Fitting a nanobody to a methionine-rich surface

A surface rich in methionines and aromatic rings, with arginines and other polar groups among them, poses a mixed chemical problem: a binder must cover flexible, oily side chains without cutting the polar ones off from water or a partner. The target here is a bacterial virulence factor domain-containing protein, possibly a single domain of it, and the binder is a 121-residue nanobody. Every structure is modelled, and every verdict on binding is a prediction from those models, not a measurement.

Target sequence: MATYQILYWGHLPMRVRATDINGQKYAELSPRFMEAMNRASKLHGMDGTVMFRWGPPQEREGTAEEVLAQVIKELDEKFPDEIPLTPPEE

Starting nanobody: QVQLQESGGGLVQAGGSLRLSCAASGTTSRPLLEGWYRQAPGKEREFVAAILLGRLPTYADSVKGRFTISRDNAKNTVYLQMNSLKPEDTAVYYCAVQPDSDNVSPDNFYWGQGTQVTVSS

Structure prediction before any mutation:
């Protein structure tokens, strides 16, 4: 059993952290997410409306390493290869 | 807890240059954001420049090509090189850091006390 959280910049997942009995571990999303953040930050600016935030904690069976790998894969599969620069509409 | 101390502000003529420094003390694990904001009299605080996730510099449109943000890891110090200064750059400049360790914080940033930059025509 591990607890995990996803770090977002706006709508973009950037990092996952997971904690089990052995401690806390981190994993980064694939480079295309950083590239999307780079392009989006140049388009929308940094005027305090879009900032890094950790999402709510969630639980999942497995070690921290196993949960990180699962969550990273799921997030990667949720997004198209070319990530939108504009946050999703309503 | 992180403490931030800005320096390098002052009075300069239009077209001139200044270099701001922000020395951080206290413990912070790899910050999510390190940057500069500014506030002119009668205006809201606005973004100037930041380094995201320790490696991605980003700039407000009004300063692109004129300002450069950088970091010296050995000194735990962030710099803002300001070239081709204009009177509209006149403001108090604040250093800001968003740490990685905070799960939920209504105030996600640590702020410096500010340094005045005045650009005369």
């Amino acid at each position: 059993m591990a607890t995990y959280q996803i770090l977002y910049w706006g709508h973009l997942p950037m990092r996952v952290r997971a904690t089990d009995i052995n401690g806390q571990k981190y994993a980064e999303l694939s480079p295309r997410f950083m590239e999307a953040m780079n392009r989006a930050s140049k388009l929308h600016g940094m005027d305090g409306t879009v900032m890094f935030r950790w999402g709510p904690p969630q639980e999942r069976e497995g070690t921290a390493e196993e949960v990180l790998a699962q969550v990273i894969k799921e997030l990667d599969e949720k997004f198209p290869d070319e990530i939108p620069l504009t946050p999703p509409e309503e | 807890q992180v403490q931030l101390q800005e320096s390098g502000g002052g009075l300069v003529q239009a077209g001139g240059s200044l270099r701001l420094s922000c020395a951080a003390s206290g413990t912070t694990s790899r910050p999510l954001l390190e940057g500069w904001y500014r506030q002119a009299p009668g205006k809201e605080r606005e973004f100037v420049a930041a380094i995201l996730l320790g490696r991605l510099p980003t700039y407000a449109d009004s300063v692109k090509g004129r300002f450069t943000i950088s970091r010296d890891n050995a000194k735990n110090t962030v710099y803002l090189q300001m070239n081709s200064l204009k009177p509209e750059d006149t403001a108090v400049y604040y250093c800001a850091v968003q740490p990685d360790s905070d799960n939920v914080s209504p105030d996600n940033f640590y702020w410096g006390q500010g340094t005045q930059v005045t650009v005369s025509s």

Numbering is sequential along each chain, not by an antibody scheme. Each variant is made from and compared with the template, the best design so far, which at first is the starting nanobody. All substitutions are in the binder.

Binder Leu53, in CDR2, rests against target Met14, Met34 and Phe52, while Phe109, in CDR3, lies on target Met51. Would L53T+F109W be a gain or a loss for binding? A large predicted loss. The variant cannot be placed reliably on the target. Threonine may be too short and polar for that oily cluster, though the bulkier tryptophan could also contribute.

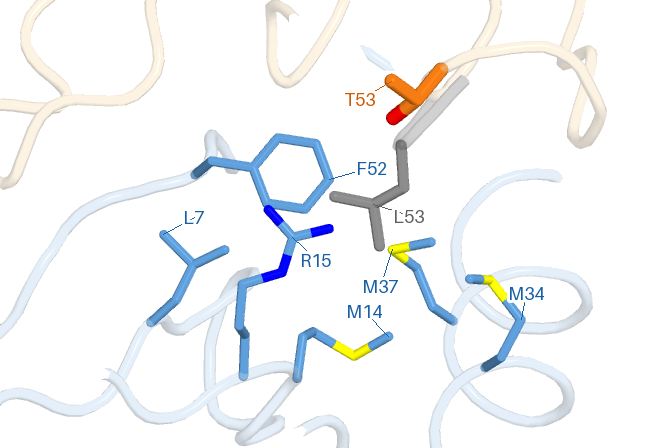
L53T, overlaid on the template's pose near target Met14, Met34 and Phe52, with the old side chain gray, the new one orange and target residues blue. Dashes in these pictures mark polar contacts in a single prediction; the description keeps to bonds found in a majority of the models.

L53R+N103G replaces the same leucine along with CDR3 Asn103, which has no stable contact. Would it compromise the binder's hold? Yes, severely, according to the prediction. Again no trustworthy pose emerges. Burying arginine's charge among nonpolar side chains is probably costly.

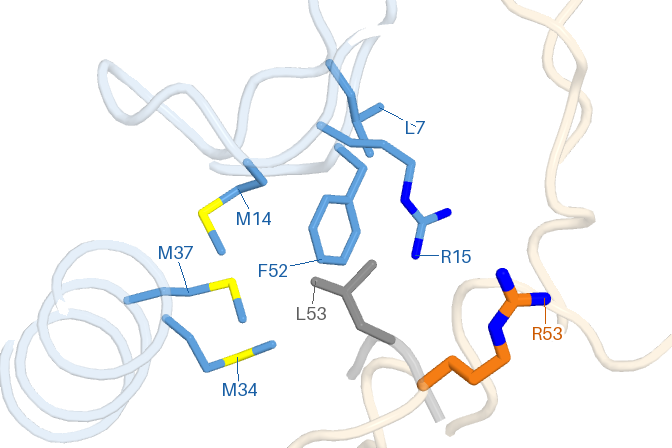
L53R, overlaid on the template's pose, with target Met14, Arg15, Met34 and Phe52.

In CDR3, Ser101 only grazes target Arg17, and Asn103 has no partner. Does S101R+N103L bind less well than the template? No, it is predicted to bind about as well, and the template stays. Binder Arg101 hydrogen-bonds to target Gln24, and Leu103 lies against target Arg17 and Trp54. These added contacts may be too exposed to be worth much.

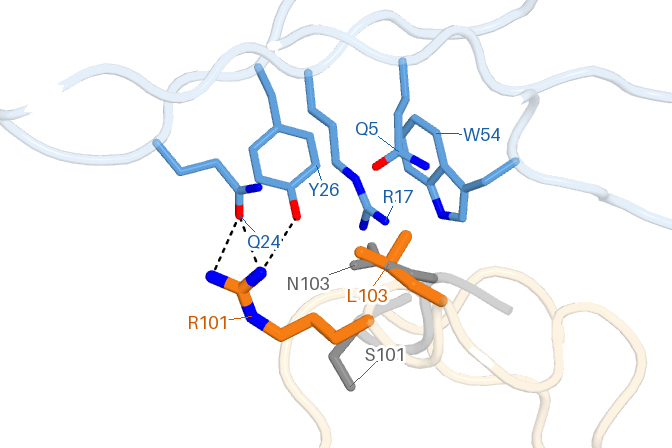
S101R+N103L with target Arg17, Gln24 and Trp54.

CDR2 Leu56 touches the target helix at Met34 and Asn38, and CDR3 Asp102 brushes target Arg17 and Trp54. Does L56K+D102A compromise binding? Yes, predicted binding weakens. Lys56 finds no lasting contact, and Ala102 just reaches target Gln5 and Arg17. Lost helix packing may outweigh the new hydrogen bonds from binder Asp100 to target Tyr26 and from the binder's Ser101 backbone to target Arg17.

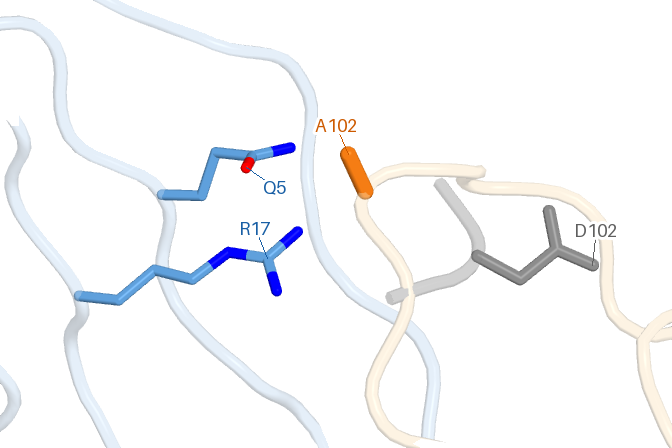
D102A near target Gln5 and Arg17, with the template overlaid on the variant's pose.

L53S+S101W shrinks the leucine that meets target Met14, Met34 and Phe52, and enlarges the serine beside target Arg17. Is that a gain or a loss? A large computed loss, with no dependable pose. Three poor variants with different second substitutions now share the removal of Leu53, which suggests that its nonpolar bulk anchors the interface.

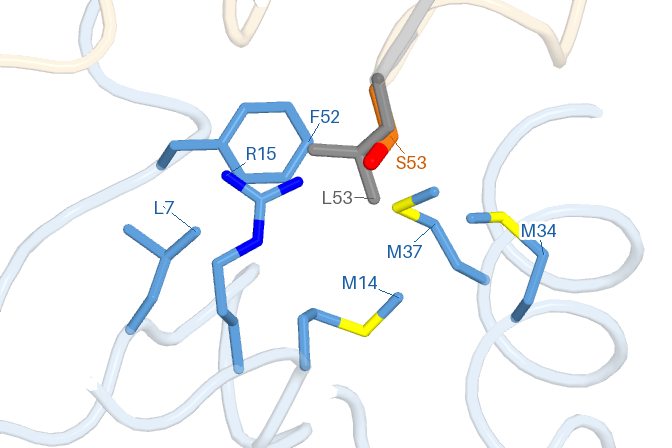
L53S with target Met14, Met34, Met37 and Phe52.

Binder Leu52, in CDR2, contacts target Met37, Met46 and Phe52, while Asp102 skims target Arg17 and Trp54. Would L52I+D102W loosen the hold? Yes, a looser hold is expected. Ile52 keeps target Met37 and Phe52 but loses Met46, and Trp102 settles on nothing, although binder Val104 now reaches target Phe52. Branching closer to the backbone may make isoleucine a poorer fit, but its effect cannot be separated from the loss of Asp102.

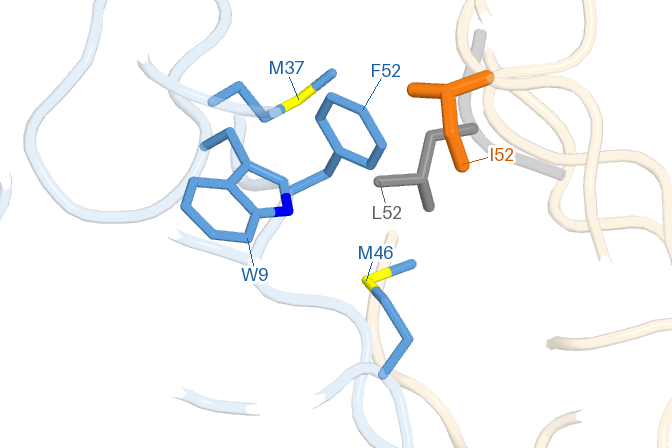
L52I with target Trp9, Met37, Met46 and Phe52.

CDR1 Leu32 sits on target Leu7 and Phe52, and Ser101 lies at the edge of target Arg17. Does L32F+S101R bind less well than the template? Yes, far less well in the prediction, and its placement is uncertain. Since S101R is tolerated alongside N103L, the likelier cause is a rigid ring crowding the space at binder position 32.

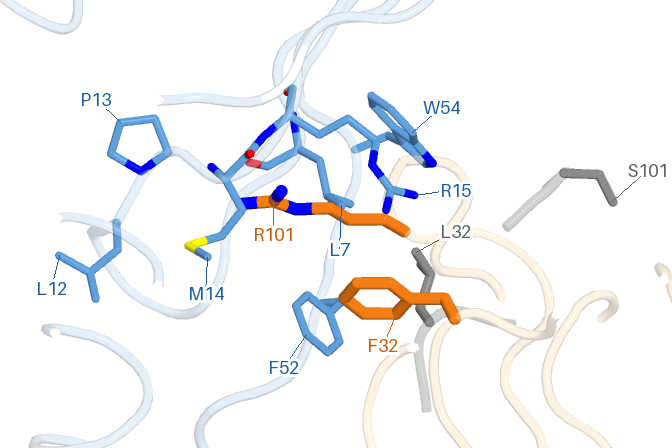
L32F+S101R, overlaid on the template's pose, with target Leu7, Arg15, Phe52 and Trp54.

L56N+N108Q alters the leucine on target Met34 and Asn38, plus a CDR3 asparagine with no regular contact. Does binding suffer? No, modelled binding is about the same, so the template stands. Asn56 still meets target Asn38 and Gln108 remains free, while binder positions 55 and 56 both lose target Met34. Unlike lysine, asparagine is close to leucine in shape, which may preserve enough helix contact.

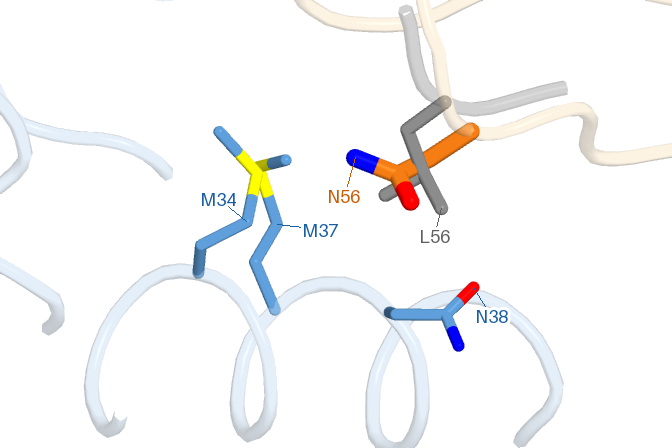
L56N with target Met34, Met37 and Asn38.

Binder Phe109 leans on target Met51, and Asn103 is unengaged. Would N103D+F109Y be a gain or a loss? Neither, by prediction, and it is not kept. Tyr109 retains the methionine contact, its hydroxyl apparently adding little, and Asp103 finds no partner. The backbone of binder Phe47 gains a hydrogen bond to target Asp47, while binder Arg55 leaves target Met34.

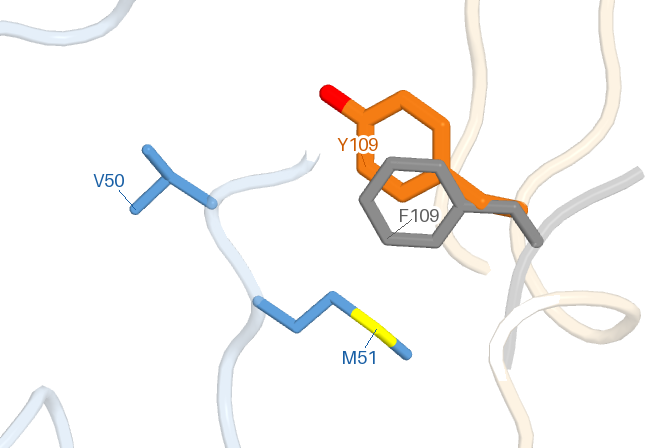
F109Y with target Val50 and Met51.

L32Y+D102F puts rings in place of the leucine on target Leu7 and Phe52 and the aspartate near target Arg17 and Trp54. Would it weaken the hold? Yes, the computed hold is weaker. Tyr32 keeps both contacts and adds packing and a hydrogen bond with target Trp54. Phe102 lies on target Arg17, and the binder's Leu53 backbone hydrogen-bonds to target Arg15. These richer contacts do not explain the decline.

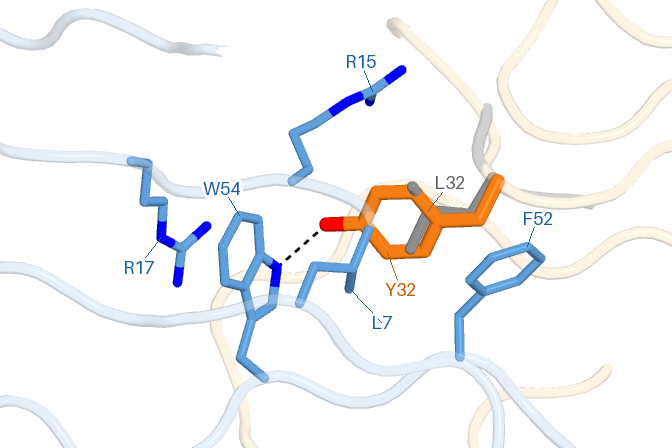
L32Y with target Leu7, Phe52 and Trp54.

Binder Leu32 and Leu52 share target Phe52, the first also touching target Leu7 and the second Met37 and Met46. Does L32M+L52F bind less well than the template? Yes, it is predicted to bind less well. There is no reliable pose to read, but either a flexible methionine or a broad ring could upset the fit around that shared residue.

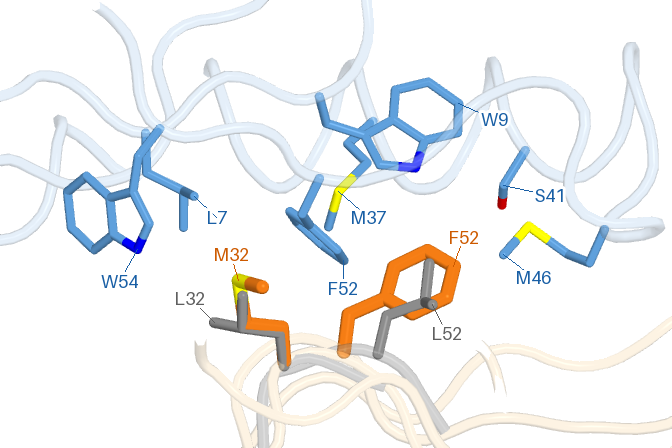
L32M+L52F with target Leu7, Met37, Met46 and Phe52.

L32N+S101T changes the leucine on target Leu7 and Phe52 and the serine that skirts target Arg17. Is binding compromised? No, predicted binding is roughly intact, and the template is unchanged. Asn32 keeps both partners, and Thr101 has none. Hydrogen bonds appear from the binder's Phe47 backbone to target Asp47 and from binder Asp100 to target Tyr26. Position 32 may depend more on a leucine-like shape than on oiliness.

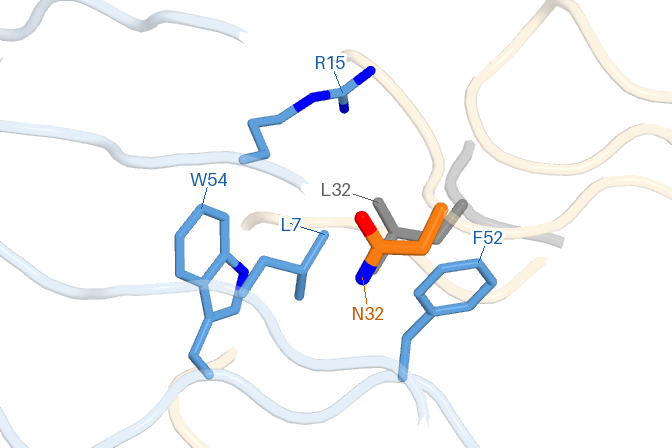
L32N with target Leu7, Arg15, Phe52 and Trp54.

CDR2 Thr58 hydrogen-bonds to target Ser41, and Phe109 rests on target Met51. Would T58V+F109L be a gain or a loss? A predicted gain, and this variant becomes the template. Val58 trades the hydrogen bond for packing against target Met46, while Leu109 keeps target Met51. Binder Leu52 now reaches target Trp9, and the binder's Phe47 backbone hydrogen-bonds to target Asp47. The pair may let the nonpolar faces settle together more closely, though neither substitution can be credited alone.

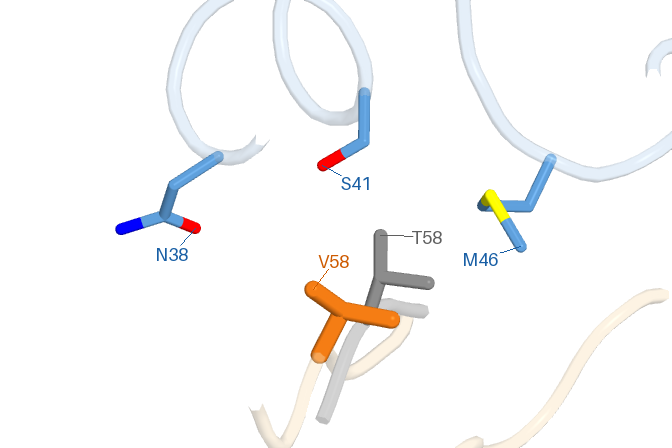
T58V with target Asn38, Ser41 and Met46.

In this template, CDR2 Arg55 lies against target Met34 and forms a salt bridge with target Glu28, while Asn103 remains free. Would R55V+N103G compromise the hold? Unlikely; the hold is predicted to tighten, and both substitutions join the template. Val55 keeps target Met34 without the salt bridge. Binder Leu33 gains target Trp9, and framework Tyr37 gains target Asp47 and Gly48, although Val58 leaves target Met46 and the Phe47 backbone bond disappears. An exposed salt bridge may be worth little here, and either the compact valine or the flexible glycine could help the binder reseat.

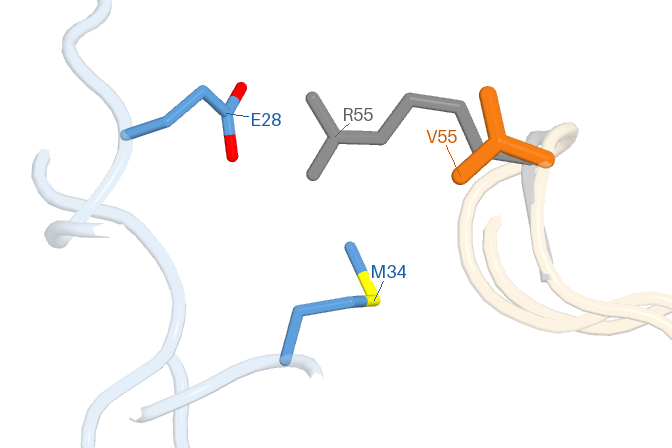
R55V with target Glu28 and Met34.

In CDR3, Asp107 now lightly touches target Met51 and Arg53, and Leu109 just brushes target Gly48 and Met51. Does D107E+L109V bind less well than the template? Yes, predicted binding is far weaker. Glu107 forms a salt bridge with target Arg53 and Val109 meets target Met51, but binder Leu33 and Leu52 both lose target Trp9. The local gains may draw the binder away from more valuable packing.

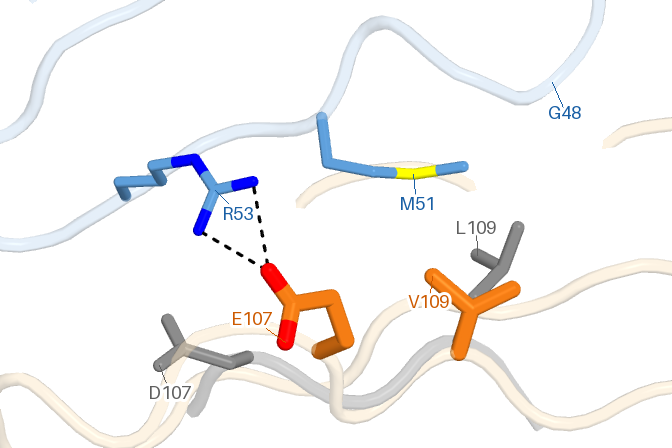
D107E+L109V with target Gly48, Met51 and Arg53.

Binder Leu53 now nestles among target Met14, Met34, Met37 and Phe52, while Ser101 grazes target Arg17 and Trp54. Does L53Y+S101E compromise binding? Yes, computed binding falls sharply. Tyr53 keeps those partners, adds target Arg15 and Glu28, and hydrogen-bonds to both and to the Met14 backbone. Glu101 has no stable contact. Binder Leu56 gains target Met37, but Leu33 loses target Trp9 and Phe52, and Tyr37 loses target Asp47. The larger ring may prop the neighboring surfaces apart.

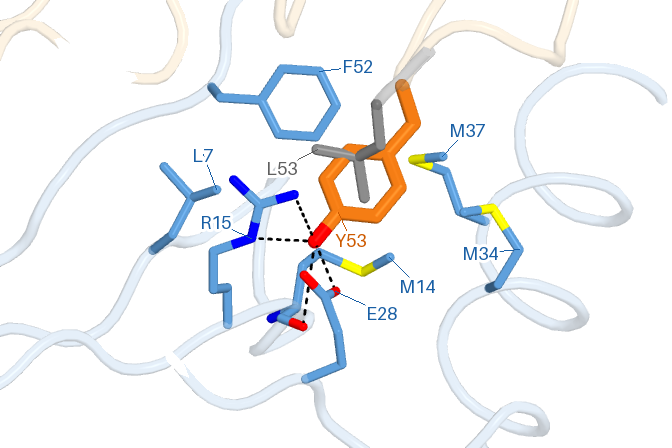
L53Y with target Met14, Arg15, Glu28, Met34, Met37 and Phe52.

CDR1 Leu33 contacts target Trp9 and Phe52, and Asp107 skims target Met51 and Arg53. Would L33F+D107G be a gain or a loss? A predicted loss. Phe33 keeps only target Phe52, and Gly107 scarcely reaches target Met51. Binder Leu52 loses target Trp9, while framework Tyr37 and Trp111 lose their packing on target Asp47 and Gly48 respectively. The ring may be too bulky, or glycine may loosen CDR3.

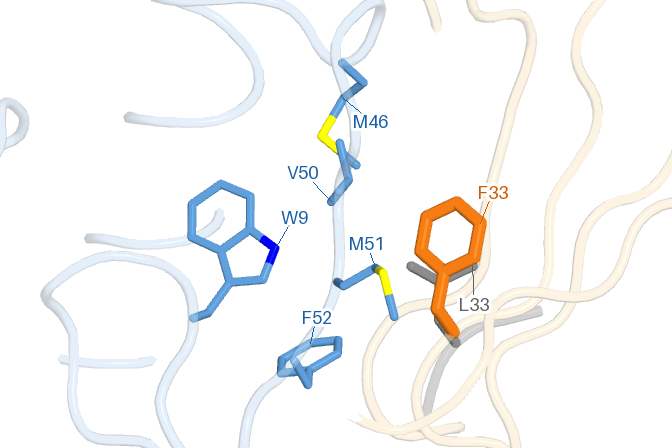
L33F with target Trp9, Met46 and Phe52.

The best design overall carries R55V+T58V+N103G+F109L. It is predicted to bind far better than the starting nanobody, and its interface is modelled with confidence.

Final nanobody: QVQLQESGGGLVQAGGSLRLSCAASGTTSRPLLEGWYRQAPGKEREFVAAILLGVLPVYADSVKGRFTISRDNAKNTVYLQMNSLKPEDTAVYYCAVQPDSDGVSPDNLYWGQGTQVTVSS

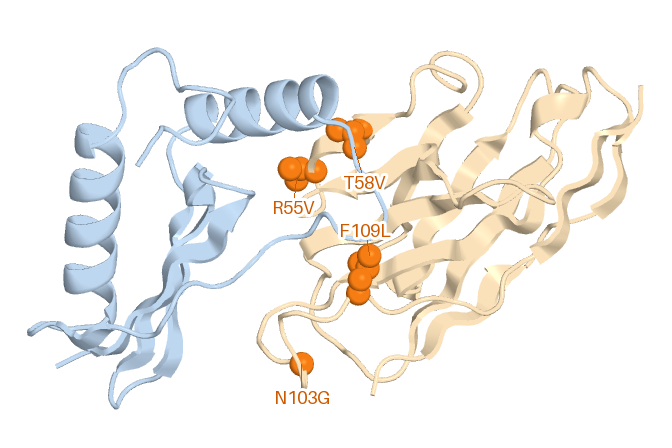
The whole final complex, with the target pale blue, the binder pale orange and the side chains that differ from the start as orange spheres.

The predictions favor a binder that covers the target's Phe52, Trp9 and surrounding methionines with medium-sized aliphatic side chains. Binder Leu32, Leu33, Leu52 and Leu53 all converge on target Phe52, and Leu33 and Leu52 also cover target Trp9. Leucine at 53 has the strongest support, since every variant with a smaller, charged or aromatic residue there fares far worse. Positions 32 and 56 appear to accept either leucine or the similarly shaped asparagine.

Around this core, binder Val55 and Leu56 meet the target helix at Met34, and Gln98 hydrogen-bonds to the backbone of target Phe52. Framework Tyr37, Phe47 and Trp111 lay aromatic side chains along the target loop from Met46 to Gly48. Val58 with Leu109, and Val55 with Gly103, are favored as pairs.

The predictions disfavor variants with aromatic rings at binder positions 32, 33, 52 or 53, isoleucine at 52, lysine at 56, or replacements for Asp102 or Asp107, although each of these comes with a second substitution. Extra contacts from CDR3 positions 101 to 103 bring no evident benefit, and new salt bridges or hydrogen bonds are a poor trade when packing on target Trp9 is lost.